The surface our nanobody covers takes in the end of a helix, a pair of short strands and the start of another helix, mixing exposed backbone with acidic side chains and a few hydrophobic ones. It belongs to a transcriptional regulator from Archaeoglobi. Every structure and outcome here is a model's prediction, and experiments might show something different.

The target: MLLREELFTQSGNEKGKKVLKLLARSGVCEVLFKLETGPRKFSQLMFDVKINPGALSRHLKTLVELGAVSKNDLEMYELTEYGRELISILRQFFEVGDYSKLRIRTSYFE

The starting binder: QVQLQESGGGLVQAGGSLRLSCAASGNPDSNAILGWYRQAPGKEREFVAAITLAGIIRYADSVKGRFTISRDNAKNTVYLQMNSLKPEDTAVYYCASNQKRYWGQGTQVTVSS

Here is the predicted structure of the unmutated complex.
């Protein structure tokens, strides 16, 4: 499959660096993980992530502009396919981030 | 619900150019990613190009350097400028929102030798 979301995250240019910098900001990964279980209104995200409205607004704006999140017909935020693949890559990144954890598990493909 | 309407398809000789347009309904935030896929007869639908609101662009290898994607966020419209067309570019071209979430009806592009 040539159209995996890594086309948007692994470009290795300045826009890819923007995505990485955004993901490092407080609350951003938590917003993405909360949306993994379904669409959420702004107020639901604010409460669930325990994030002030100004920061949440900026994070959501950037996530939408980068294509990881979109608003649906009910004015709720939801993950795009790109956003879901980004989360998948993030989970793998966190699994490998400690050198003492050694290896990517072969059973991951289950 | 997002509705997508393609236009600009047609018949063109090899080496020629076409510009496809796709108007999307709804708020631009509902179309965070706009893009193009194509399907040739007897083949599976394949990715061509995509662009986000922030202007992050991706192309399939087969079209890099020949095709240019752009979007007008105020009009909620995405364009595909197709140059140096080849017979193997013959396909129905589909506009898509948020990768594969919403699809247009498709527009036929036929490139004759």
């Amino acid at each position: 499959m040539l159209l995996r979301e890594e086309l948007f995250t692994q470009s290795g240019n300045e826009k890819g660096k923007k995505v990485l910098k955004l993901l490092a900001r407080s609350g951003v990964c938590e917003v993405l993980f909360k949306l993994e279980t379904g669409p959420r209104k702004f107020s639901q995200l604010m409460f669930d992530v325990k994030i002030n409205p100004g920061a949440l607004s900026r994070h959501l704006k950037t996530l939408v502009e980068l294509g990881a999140v979109s608003k649906n017909d009910l004015e709720m935020y939801e993950l795009t396919e790109y956003g879901r693949e980004l989360i998948s890559i993030l989970r793998q990144f966190f699994e490998v981030g400690d050198y003492s954890k050694l290896r990517i598990r072969t059973s991951y493909f289950e | 619900q997002v509705q997508l309407q393609e236009s600009g398809g047609g018949l063109v000789q090899a080496g020629g150019s076409l510009r496809l347009s796709c108007a999307a309904s709804g708020n631009p935030d509902s179309n965070a990613i706009l893009g193009w896929y194509r399907q040739a007869p007897g083949k599976e639908r394949e990715f061509v190009a995509a662009i986000t609101l922030a202007g992050i662009i991706r192309y399939a290898d087969s079209v890099k350097g020949r095709f240019t994607i752009s979007r007008d966020n105020a009009k909620n419209t995405v364009y595909l400028q197709m140059n140096s067309l080849k017979p193997e570019d013959t396909a129905v071209y589909y506009c898509a929102s948020n990768q594969k979430r919403y699809w247009g009806q498709g527009t036929q592009v036929t490139v004759s030798s």

Numbering runs sequentially along each chain, without an antibody scheme. The binder's CDR1 lies along target Val64, Gly67, Ser70 and Lys71, reaching Tyr82. CDR2 meets target Lys15 and the stretch from Val64 to Gly67, while CDR3 meets Ser70 and Thr80 to Tyr82. Each candidate carries substitutions in the binder and is compared with the parent, the best design so far.

How should p.Ser30Asp/p.Leu53Tyr rank against the parent? Below it, by prediction. In the parent, CDR1's Ser30 hydrogen-bonds to the backbone of target Lys71. CDR2's Leu53 rests against target Val64 and Glu65 and makes a backbone-to-backbone hydrogen bond with the latter. The candidate cannot be placed reliably, so either the new charge or the bulky ring could be responsible.

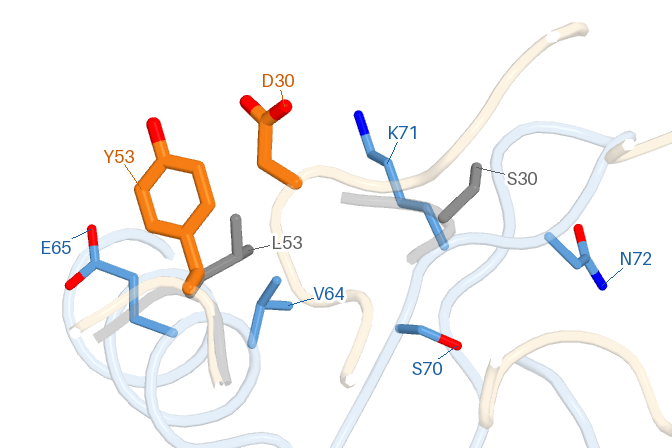
Here p.Ser30Asp/p.Leu53Tyr is laid onto the parent's pose near target Val64, Glu65 and Lys71, with old side chains gray, new ones orange and target residues blue. Only one of the repeated predictions is pictured each time, with dashes for its possible hydrogen bonds; the text goes by what most predictions agree on, which may be fewer bonds.

How does p.Lys100Thr/p.Arg101Lys bind compared with the parent? About equally well, the model predicts. In CDR3, Lys100 has no steady contact and Arg101 only grazes target Glu78. Now Thr100 hydrogen-bonds to target Glu81 and Lys101 forms a salt bridge with Glu78. These bonds may merely replace bonds to water, and neither substitution is kept.

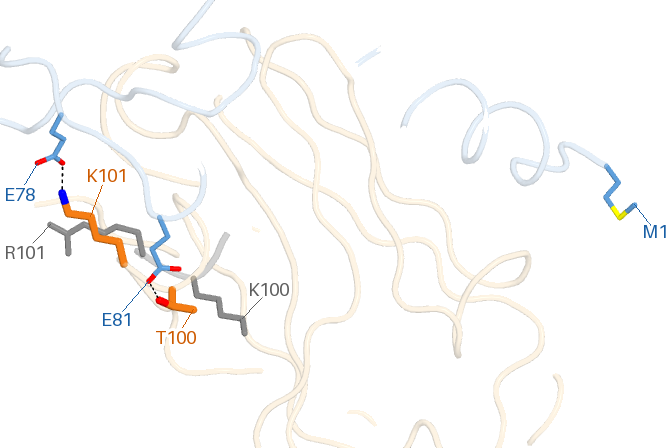
The p.Lys100Thr/p.Arg101Lys substitutions appear with target Glu78 and Glu81.

Should we expect p.Ile33Val/p.Leu53Asn to leave binding intact, or change it? Change it for the worse, in the prediction. The parent's Ile33, in CDR1, sits against target Gly67 and Tyr82. Valine is shorter, and asparagine puts a polar group where leucine meets target Val64. Both could reduce hydrophobic contact, but no dependable pose emerges to check this.

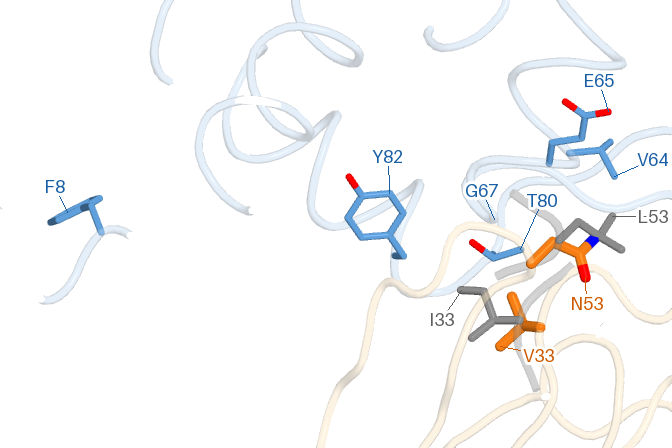
The p.Ile33Val/p.Leu53Asn substitutions are drawn with target Val64, Glu65, Gly67 and Tyr82.

Does p.Leu53Tyr/p.Lys100Val make a better binder? No, a worse one is predicted, and its placement is uncertain. Lys100 has no steady contact to lose, so suspicion falls on Tyr53, which may fit poorly against target Val64 and Glu65. Still, tyrosine is not tested alone.

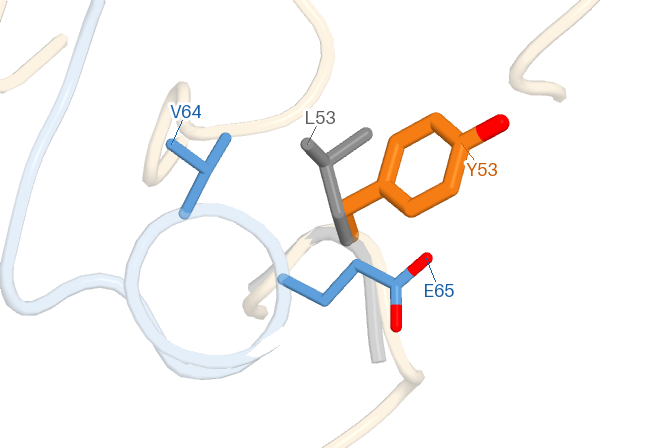
The p.Leu53Tyr substitution is overlaid on the parent's pose beside target Val64 and Glu65.

Which direction does predicted binding move with p.Leu53Phe/p.Gly55Asn? Downward. Phenylalanine keeps position 53 hydrophobic but enlarges it. The parent's Gly55 hydrogen-bonds through its backbone to target Lys15, and adding a side chain could strain this part of CDR2. With no trustworthy pose, we cannot separate the two.

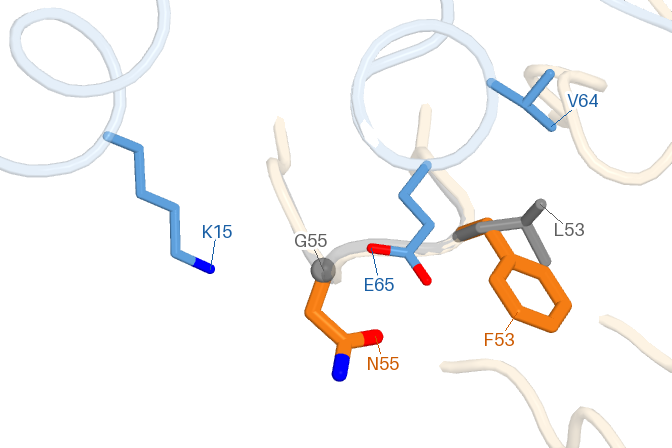
The p.Leu53Phe/p.Gly55Asn pair is set onto the parent's pose near target Lys15, Val64 and Glu65.

Where should p.Thr52His/p.Leu53Lys rank? Below the parent in predicted binding. The binder's Thr52 hydrogen-bonds to the backbone of target Glu65 and nestles against Leu66 and Gly67. Histidine may be too large there, and lysine, though opposite in charge to Glu65, lacks leucine's branched hydrophobic end. The model settles on no clear arrangement, so both remain guesses.

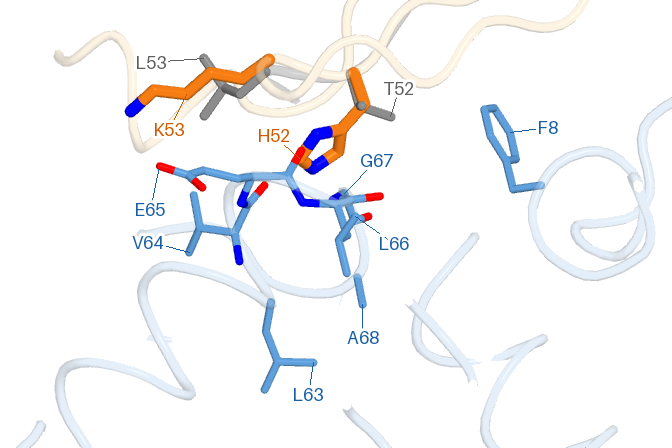
The p.Thr52His/p.Leu53Lys pair is superimposed on the parent's pose along target Val64 to Gly67.

How does p.Ser30Ile bind compared with the parent? More tightly, by prediction. Serine's hydrogen bond to the target Lys71 backbone gives way to isoleucine leaning on target Asp73, and the pose shifts. Binder Gln99 gains contact with target Thr80, while binder Gln1 and Asp29 lose backbone hydrogen bonds and Ile33 leaves target Tyr82. These contacts do not readily explain the gain. This candidate becomes the parent.

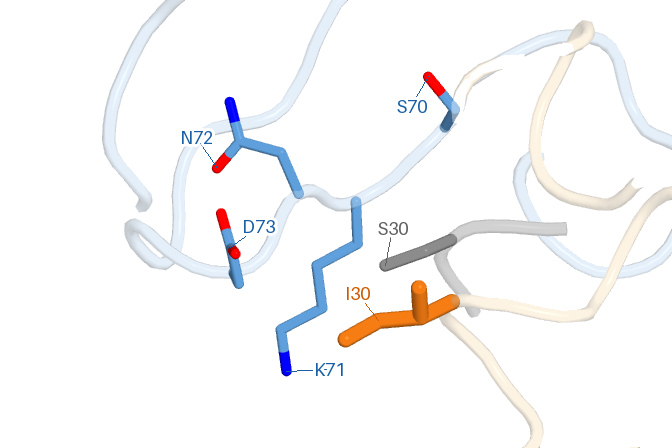
The p.Ser30Ile substitution is shown beside target Ser70 to Asp73.

Should we expect p.Asn31Phe/p.Gln99Asn to leave binding intact, or change it? Change it greatly for the better, the model says. CDR1's position 31 makes no steady target contact either way. In CDR3, Gln99 touches target Thr80 and hydrogen-bonds to the Glu81 backbone. Asn99 keeps both and adds hydrogen bonds to the target's Leu79 backbone, to Arg84 and, through its own backbone, to Glu81.

Meanwhile, binder Asp29 regains its backbone bond with target Lys71, Ala32 returns to Ser70, and Ile33 to Tyr82. The shorter amide at 99 plausibly fits better, but Phe31 could help by shaping CDR1, so neither gets sole credit. Both join Ile30 in the new parent.

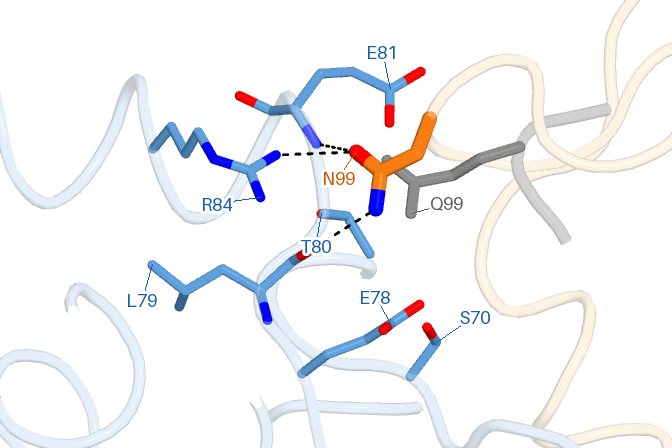
The p.Gln99Asn substitution appears among target Leu79, Thr80, Glu81 and Arg84.

Does p.Asn98Asp make a better binder? No, a far worse one by prediction. Like asparagine, Asp98 in CDR3 hydrogen-bonds to target Ser70 and touches Thr80. Elsewhere, though, binder Ile33 and Thr52 lose target Tyr82, and Thr52 loses its bond to the Glu65 backbone. The shape is nearly unchanged, so the likely trouble is a negative charge near target Glu78 and Glu81.

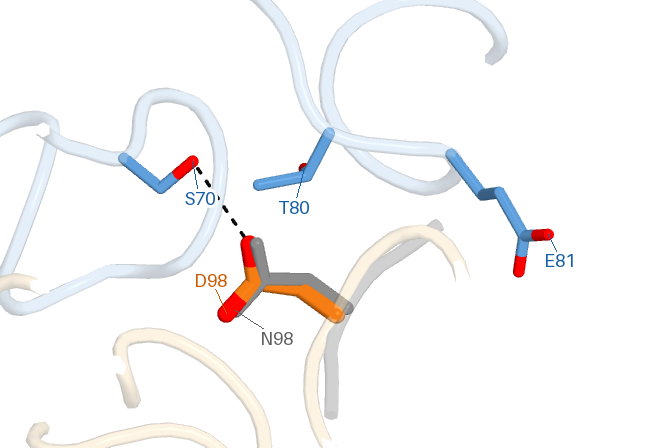
The p.Asn98Asp substitution is drawn with target Ser70, Thr80 and Glu81.

Which way does predicted binding move with p.Ala32Thr? Sharply downward. The methyl group of Ala32 in CDR1 tucks against target Val64 and Ser70. With threonine, the model finds no convincing placement, which suggests there is little room for a branched side chain.

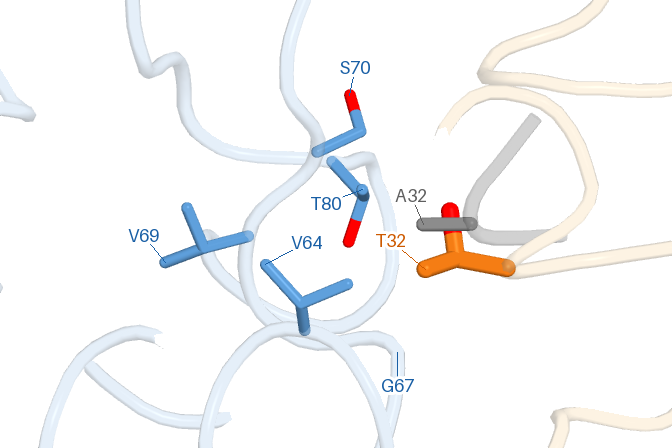
The p.Ala32Thr substitution is shown near target Val64, Gly67 and Ser70.

How should p.Ile33Asn/p.Thr52Ala rank against the parent? Far below it, by prediction. In this parent, Ile33 spans target Gly67 and Thr80 to Tyr82, while Thr52 bonds to the Glu65 backbone and touches Leu66, Gly67 and Tyr82. Asparagine makes the first polar, and alanine removes the second's hydroxyl. No reliable pose remains, and either change could be the cause.

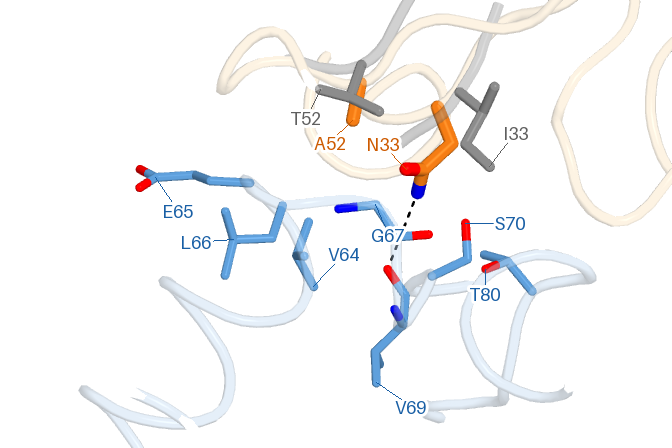
The p.Ile33Asn/p.Thr52Ala substitutions appear with target Glu65, Leu66, Gly67 and Thr80.

How does p.Arg58Lys bind compared with the parent? More weakly, the model predicts. The parent's Arg58, in CDR2, lies against target Tyr82 and forms a salt bridge with Glu85. Lysine touches target Met1 and Leu2 instead, and binder Ile33 and Thr52 also lose Tyr82. Charge alone seems insufficient, perhaps because arginine's longer reach and flat tip let it serve both partners.

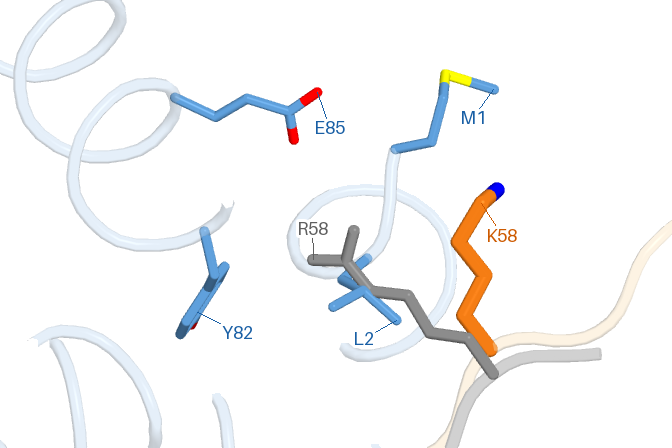
The p.Arg58Lys substitution is drawn with target Met1, Leu2, Tyr82 and Glu85.

Should we expect p.Arg58Lys/p.Asn99Ser to leave binding intact, or change it? Change it much for the worse, by prediction, leaving the pose in doubt. The drop exceeds that with Lys58 alone, which implicates Ser99. Serine is probably too short, and offers too few bonding groups, to link target Leu79, Glu81 and Arg84 as asparagine does.

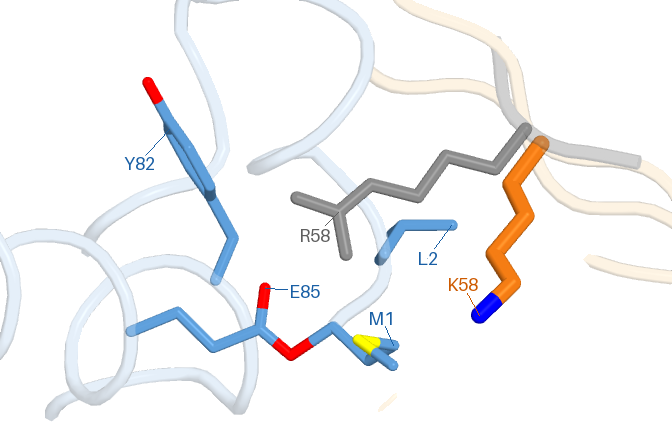
This candidate's p.Arg58Lys substitution is shown near target Met1, Leu2, Tyr82 and Glu85.

Does p.Asp29Tyr make a better binder? No, a worse one is predicted. Tyr29 keeps aspartate's contacts with target Val64 and Lys71, including the backbone bond, and adds Lys61. The contacts do not explain the decline, though losing a negative charge near two target lysines might.

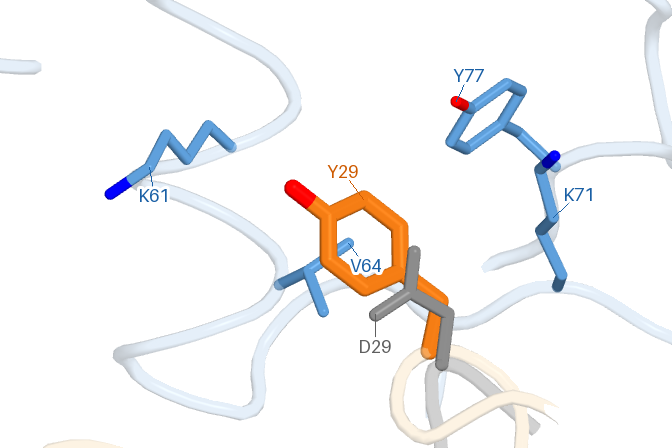
The p.Asp29Tyr substitution appears with target Lys61, Val64 and Lys71.

Which direction does predicted binding move with p.Arg101Asn? Steeply downward. In the current parent, Arg101 forms a salt bridge with target Glu78, which the short, neutral asparagine scarcely reaches. Binder Thr52 also loses its bond to the target Glu65 backbone, and Ile56 loses Leu66. A long, positive side chain seems useful here, consistent with lysine being tolerated earlier.

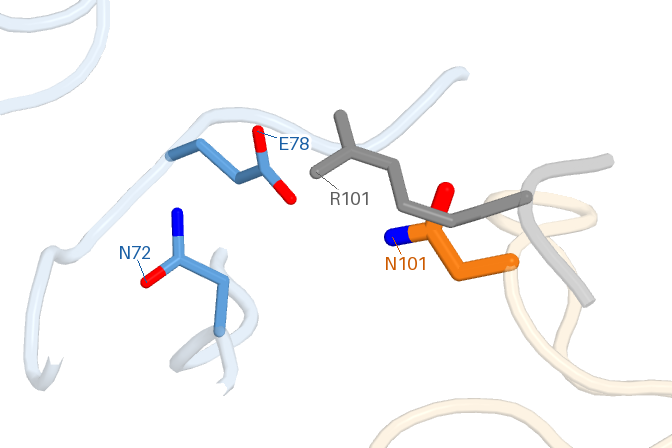
The p.Arg101Asn substitution is drawn beside target Asn72 and Glu78.

Where should p.Leu53Ile rank? About level with the parent in predicted binding. Ile53 keeps the contact and backbone bond with target Glu65 but gives up Val64, and binder Asn99 loses its bond to target Arg84. A similarly sized aliphatic residue appears acceptable, though the parent stays unchanged.

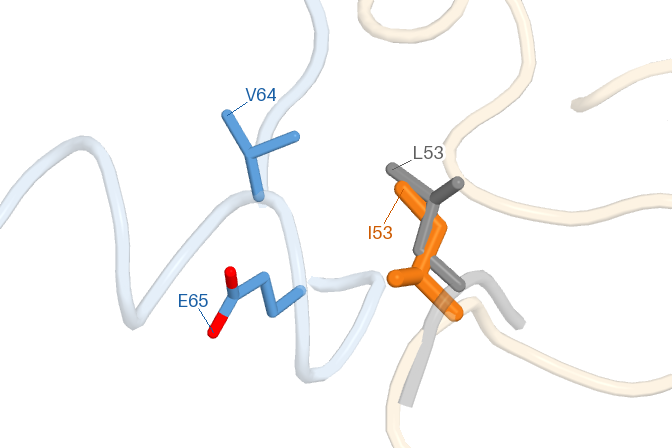
The p.Leu53Ile substitution is shown with target Val64 and Glu65.

The best design is therefore p.Ser30Ile/p.Asn31Phe/p.Gln99Asn, predicted to bind far better than the start, with moderate confidence in its interface. Neither Ile30 nor Phe31 makes a steady target contact in that structure, so any contribution may be indirect.

Its sequence: QVQLQESGGGLVQAGGSLRLSCAASGNPDIFAILGWYRQAPGKEREFVAAITLAGIIRYADSVKGRFTISRDNAKNTVYLQMNSLKPEDTAVYYCASNNKRYWGQGTQVTVSS

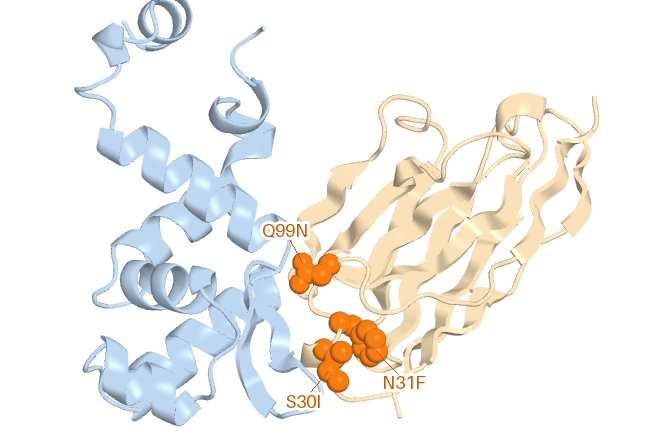
The whole final complex has the target pale blue, the binder pale orange and the side chains that differ from the start as orange spheres.

So what does this target want from a binder? The predictions favor a CDR2 that bonds to the backbone of target Glu65, with threonine at 52 and leucine or isoleucine at 53. They favor a small Ala32 by target Val64 and Ser70, a hydrophobic Ile33 over Gly67 and Tyr82, and aspartate over tyrosine at 29. In CDR3 they favor neutral amides, with Asn98 at target Ser70 and Asn99 along Leu79 to Glu81. Arginines at 58 and 101 answer target Glu85 and Glu78.

They disfavor a negative charge at 98, more bulk at 32, lysine at 58, serine at 99 and a short, neutral residue at 101. Aromatic or polar residues at 53 also look unpromising, though these appear only alongside other substitutions.